Side-chain replacements in a nanobody against MJ1413

The nanobody considered here covers a largely helical surface of the UPF0145 protein MJ1413 from Methanocaldococcus jannaschii. Acidic, basic and nonpolar side chains lie close together on this surface, bordered by a strand, a loop and the amino terminus. All structures and binding outcomes described here are computational estimates, and none has been measured.

Target sequence: MGGMITTTTPYIEGKKIIKYLGFVHGVASVYVTVKYYEDVKDAYERALRESEDTALIRMVDNAKKLGANAIIGINSNYAMVGEKGDMIMVGIYGTAVVVEEDG

Starting nanobody: QVQLVESGGGMVQPGGSLRLSCAASGFTFYNYSMSWVRRAPGKGPEWVSYISGSGGNTLYADSVKGRFTISRDNAKNTLYLQMNSLKPEDTALYYCARSYRRGEEYDYWGQGTQVTVSS

Computed backbone of the complex, before any changes:
């Protein structure tokens, strides 16, 4: 459920990094499917959101396998892919670490 | 009002199969990724499987890969978990959970359905 801290920053206030576990990455892609009752823009935004969410959970799962309790320096990249340019691909990456209370 | 209602649990012998269902209402089902999470007696929650809103992406805990299959029917607002080759360690209360976002934060849970695998 929870427990993995995810952040775009290189540090987490109030915590210290005690171990660097390395690069972690999650990738996902989703076809853009337009419902007959919606704007095309909404379909693209939904597909993007879905791809981002899936990529994030994959990155977190990979970090858990390394023994991490946090991922820092998270960034993402986006591409339109597929034979017809009808897929949104998202790659999310960061550095898996172990943190503890600074004190 | 968001509701998630699990069903399909029961008692089964090792090696058996069960199919869990989760009926969703009160929200636009296909906009949300969903997960199955289980609690074994005396243990904390364990994530089991994830499926994206469209159903195009799935992920499984290593302990269930190859044995469990998550799926959804967005026309019926229903989430499923097909559980095959069940083992005693699969004994748990199984919850259907709606992902808030980022795949690991859940804002709504069902009441759970009990799965008991015993010889």
């Amino acid at each position: 459920m929870g427990g993995m801290i995810t952040t775009t920053t290189p540090y987490i206030e109030g915590k210290k990094i005690i171990k660097y576990l390395g690069f972690v990455h999650g990738v996902a892609s989703v076809y853009v499917t337009v419902k007959y009752y919606e704007d095309v823009k909404d379909a693209y935004e939904r597909a993007l959101r879905e791809s981002e969410d899936t990529a994030l959970i994959r990155m977190v799962d990979n970090a858990k396998k390394l023994g991490a309790n946090a991922i820092i320096g998270i960034n993402s990249n986006y591409a339109m892919v597929g034979e017809k340019g009808d897929m949104i691909m998202v790659g999310i990456y960061g550095t898996a670490v172990v943190v503890e209370e600074d004190g | 009002q968001v509701q998630l209602v699990e069903s399909g649990g029961g008692m089964v012998q090792p090696g058996g199969s069960l199919r869990l269902s989760c009926a969703a209402s009160g929200f636009t089902f296909y906009n949300y990724s969903m997960s199955w999470v289980r609690r074994a007696p005396g243990k904390g929650p364990e994530w089991v499987s994830y499926i994206s809103g469209s159903g195009g992406n799935t992920l499984y805990a290593d302990s269930v890969k190859g044995r469990f299959t998550i799926s959804r029917d967005n026309a019926k607002n229903t989430l499923y978990l097909q559980m095959n080759s069940l083992k005693p360690e699969d004994t748990a209360l199984y919850y259907c959970a709606r992902s808030y976002r980022r795949g690991e934060e859940y804002d709504y849970w069902g009441q759970g359905t009990q799965v008991t695998v015993s010889s």

Residues are numbered sequentially along each chain, without an antibody numbering scheme. At the start, the binder's second complementarity-determining region (CDR2) lies along the target helix from Glu50 to Asp61. CDR1 reaches target Lys35 and Arg46, while CDR3 meets target Met1, Leu56, Val60 and Lys64. Each variant is made from, and compared with, the best design so far, called the incumbent.

Asn31Ser/Glu104Trp leaves predicted binding about the same. In CDR1, Asn31 only grazes target Arg46 and Arg49, and serine finds no lasting partner. In CDR3, Glu104 rests against target Val60 and forms a salt bridge with Lys64, whereas tryptophan lies against target Thr6 and Leu56 and hydrogen-bonds to Thr6. Binder Tyr30 also loses contacts, so gains and losses may cancel. The starting design remains the incumbent.

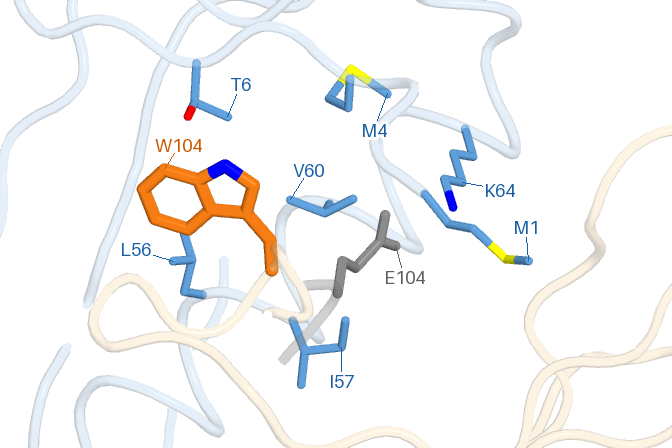
Glu104Trp is shown with the old side chain in gray, the new one in orange, and target residues including Thr6, Leu56, Val60 and Lys64 in blue. These views use one predicted model apiece and draw its polar contacts as dashes; the discussion ignores those that don't recur across predictions.

Asn31Trp/Tyr106Val is disfavored by the calculation and is set aside. It puts a bulky ring at a marginal CDR1 position and removes the CDR3 tyrosine that leans on target Met1. The variant cannot be placed reliably on the target, and either replacement could be responsible.

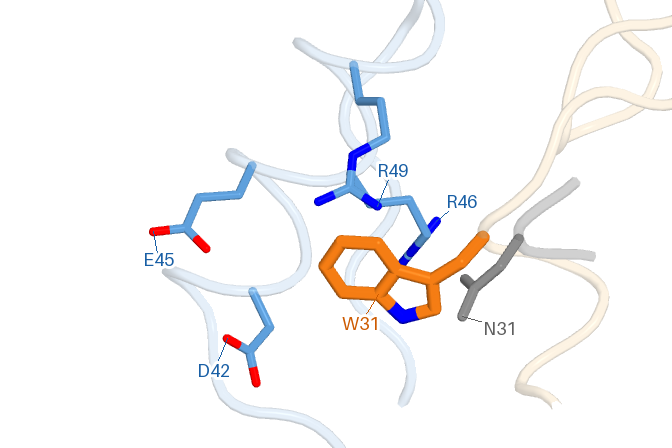
Asn31Trp is shown near target Asp42, Glu45, Arg46 and Arg49.

Tyr30Asp/Asn31Asp is predicted to improve binding slightly. Tyr30 gives up its packing against target Lys35 and Arg46 and its hydrogen bond to Tyr37, and both new aspartates form salt bridges with target Lys35. Negative charge plausibly suits this basic patch, although the two contributions cannot be separated. Both replacements are carried forward.

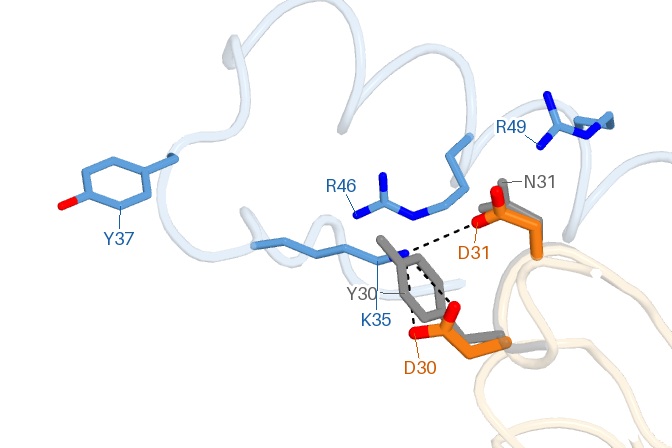
Tyr30Asp/Asn31Asp is shown with target Lys35, Tyr37, Arg46 and Arg49.

Ser54Asn/Asn57Ser is strongly disfavored by the calculation. In the incumbent's CDR2, Ser54 hydrogen-bonds to target Glu50 through both backbone and side chain. Binder Asn57 sits against target Thr54 and hydrogen-bonds to Arg58 and the backbone of Ser29. Lengthening one side chain while shortening the other may upset this network, but no dependable model shows how. The incumbent stands.

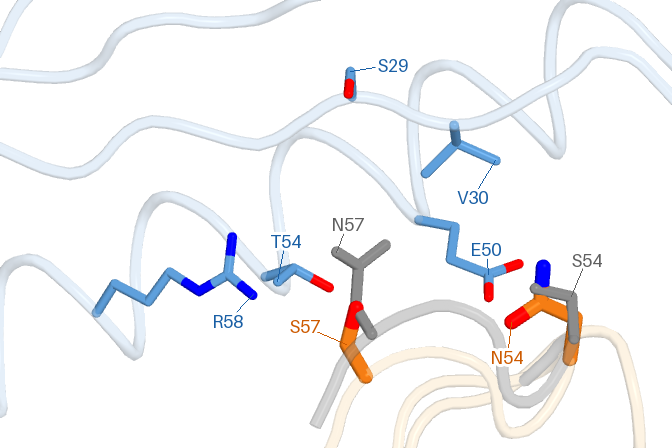
Ser54Asn/Asn57Ser appears beside target Ser29, Glu50, Thr54 and Arg58.

Asp31Asn/Ser52Phe is predicted to impair binding greatly, and neither replacement is kept. The first removes a charge paired with target Lys35. The second exchanges a small hydroxyl side chain, hydrogen-bonded to target Glu50, for a large nonpolar ring. Crowding that carboxylate while depriving it of a partner is a reasonable explanation, though the variant's placement is uncertain.

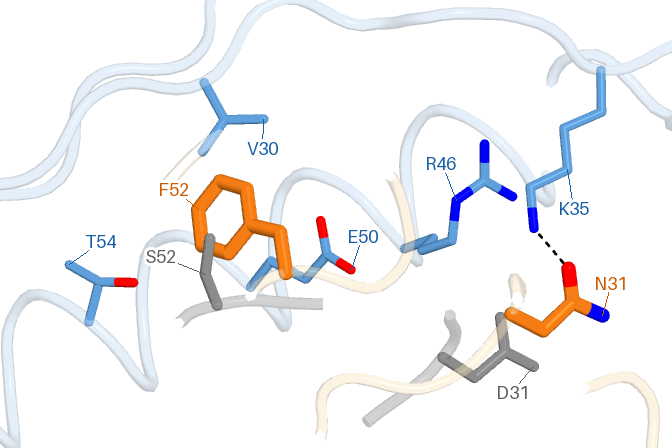
Asp31Asn/Ser52Phe is drawn with target Lys35, Arg46, Glu50 and Thr54.

With Asn57Gln alone, the prediction is impaired binding, so asparagine stays. Glutamine retains the amide but adds a methylene group. The calculation settles on no trustworthy arrangement, and one can only infer that the longer side chain fits less well among target Ser29, Thr54 and Arg58.

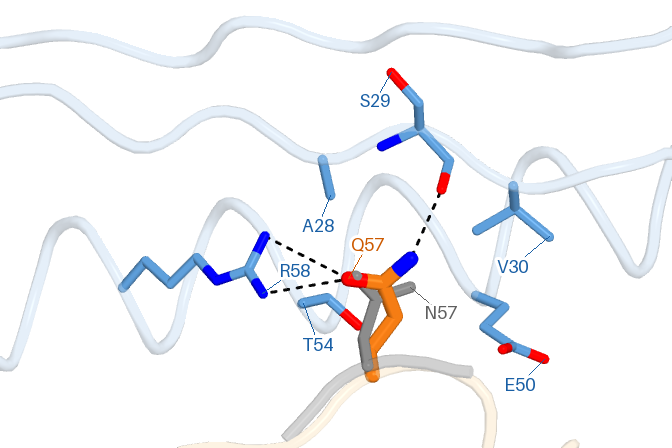
Asn57Gln is shown among target Ser29, Val30, Thr54 and Arg58.

Asn57Asp/Arg102Trp is favored by the calculation and becomes the incumbent. Asp57 still touches target Thr54 and turns the hydrogen bond with Arg58 into a salt bridge, at the price of losing the Ser29 bond and bringing negative charge near target Glu50. In CDR3, Arg102 merely brushes target Asp53 and Leu56, and tryptophan makes no persistent contact. Binder Ser33 and Tyr50 gain contacts with target Asp53, while binder Asp31 loses its salt bridge. The new ion pair is an attractive explanation, but this comparison does not isolate it.

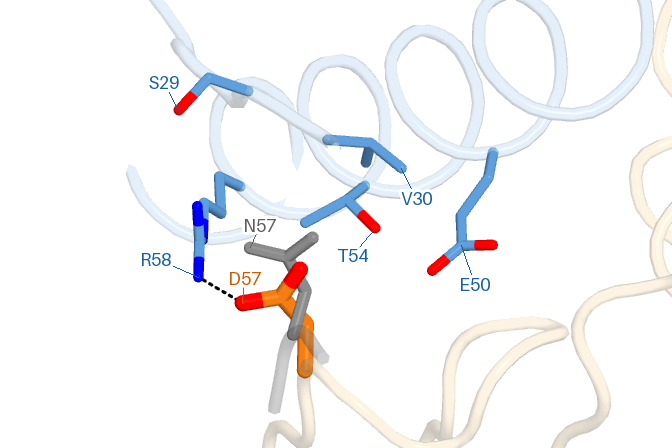
Asn57Asp is shown with target Ser29, Glu50, Thr54 and Arg58.

Glu105Phe makes little difference to the prediction and is not retained. This CDR3 glutamate lies against target Met1 and hydrogen-bonds to the backbone of Met1 and Gly2. Phenylalanine instead settles on target Leu56 and Val60, while binder Arg101 loses a salt bridge to target Glu52. The added nonpolar contact seems only to repay the polar interactions lost.

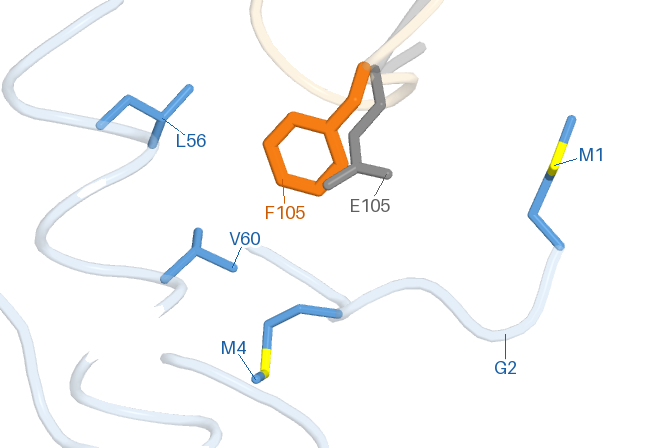
Glu105Phe appears with target Met1, Gly2, Leu56 and Val60.

For Asp30Asn/Trp102Arg, the calculation predicts a large impairment of binding, and the incumbent is kept. Neutral Asn30 retains only a glancing contact with target Lys35 in place of a salt bridge. Neither residue at binder position 102 engages the target consistently, but binder Ser33, Trp47 and Tyr50 lose packing against the helix. The missing charge may matter, as may an indirect effect of removing the tryptophan.

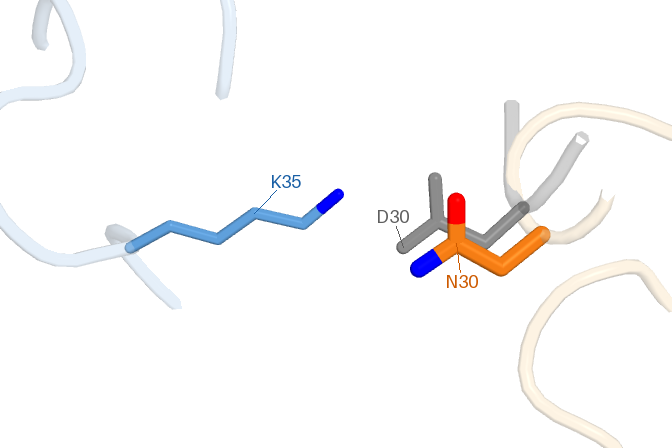
Asp30Asn is shown beside target Lys35.

Glu104Tyr is predicted to improve binding and is carried forward. In this background Glu104 has no stable partner, whereas tyrosine rests on target Thr6 and Leu56 and hydrogen-bonds to Thr6. The backbones of binder Trp102 and Gly103 also gain hydrogen bonds to target Asp53, as binder Arg101 leaves target Arg49 and Glu52. A ring with a polar tip appears to suit this mixed surface. Tryptophan made similar contacts earlier without net benefit, in a different background and alongside another replacement, so the fit of the surrounding loop may also count.

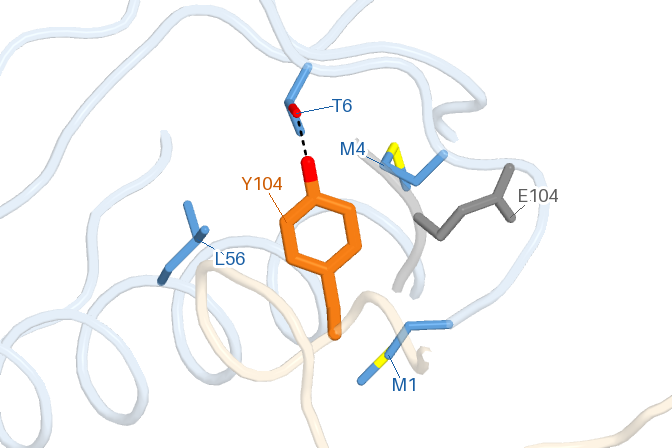
Glu104Tyr is shown near target Met1, Met4, Thr6 and Leu56, with the old binder superimposed on the new pose.

Asp57Tyr/Tyr104Val is disfavored by the calculation and is dropped. Tyr57 lies against target Thr54 and Arg58 and hydrogen-bonds to the Ser29 backbone, but cannot form a salt bridge. Val104 touches target Leu56, Ile57 and Val60 and makes a main-chain hydrogen bond with Met1, leaving Thr6 behind. Binder Trp102 also loses its bond to target Asp53. Together, the new contacts apparently fail to compensate for the old.

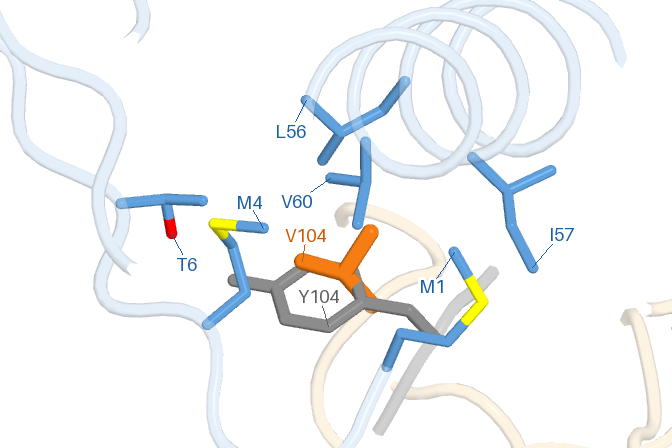
Tyr104Val is drawn with target Met1, Thr6, Leu56, Ile57 and Val60.

Thr58Trp/Arg101Asn is roughly neutral in the calculation, leaving the incumbent in place. Binder Thr58 has no regular contact, and tryptophan only skims target Arg58. Binder position 101 trades a faint contact with target Asp53 for one with Leu56, while binder Tyr104 moves its hydrogen bond from target Thr6 to the Met4 backbone. Both replaced positions appear peripheral.

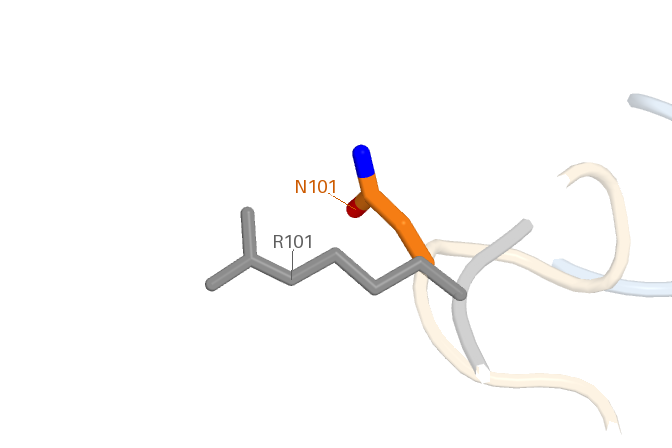
Arg101Asn is shown with no target residue close enough to be drawn.

Asp57Asn is predicted to impair binding, so aspartate is retained. Asparagine recovers the bond to the target Ser29 backbone but reduces the salt bridge with Arg58 to a hydrogen bond. Binder Ser33, Tyr50 and Gly103 also lose interactions with target Asp53. Because the two side chains are nearly the same size, this single replacement suggests that the charge is worth having despite nearby target Glu50.

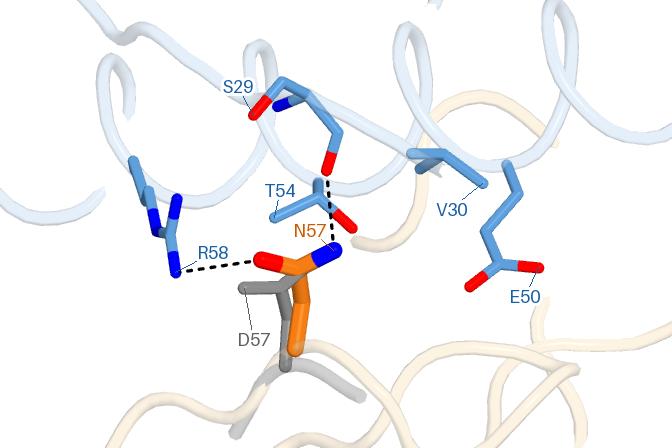
Asp57Asn appears among target Ser29, Glu50, Thr54 and Arg58.

Tyr50His is heavily disfavored by the calculation and is not adopted. In CDR2, Tyr50 spans target Asp53, Thr54 and Ile57 and hydrogen-bonds to both the side chain and backbone of Thr54. Histidine instead touches target Met1 and Ile57 and bonds to Asp53. The nanobody shifts, and binder Ser52 loses its bond to target Glu50, suggesting that tyrosine's reach helps seat CDR2 on the helix.

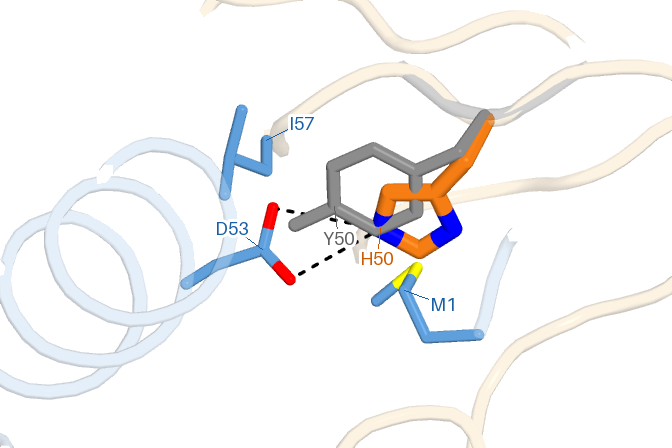
Tyr50His is shown with target Met1, Asp53 and Ile57, with the old binder superimposed on the new pose.

The best design of the series carries Tyr30Asp/Asn31Asp/Asn57Asp/Arg102Trp/Glu104Tyr. The calculation favors it greatly over the start, with moderate confidence in the modelled interface.

Final nanobody: QVQLVESGGGMVQPGGSLRLSCAASGFTFDDYSMSWVRRAPGKGPEWVSYISGSGGDTLYADSVKGRFTISRDNAKNTLYLQMNSLKPEDTALYYCARSYRWGYEYDYWGQGTQVTVSS

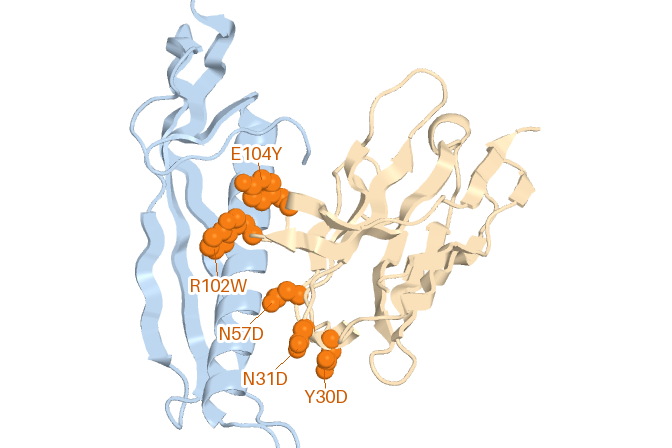
The final complex is shown with the target in pale blue, the binder in pale orange, and side chains that differ from the start as orange spheres.

Against this target, the predictions favor a binder anchored by CDR2, with Tyr50 on target Thr54, small hydroxyl side chains at positions 52 and 54 for target Glu50, and a short acidic residue at 57 for target Arg58. Binder Trp47 and Leu59 cover target Ile57, and binder Asp62 pairs with target Lys65, though these positions were not varied. On either side, the favored design places Asp30 opposite target Lys35 and Tyr104 against target Thr6 and Leu56. Its Trp102 rests on target Glu52 and Leu56, with the CDR3 backbone bonded to target Asp53.

The predictions argue against histidine at binder position 50 and a neutral amide at 57. Less certainly, because the evidence comes from paired replacements, they also discourage enlarging Ser52 or Ser54, neutralizing Asp30, or shrinking Tyr104.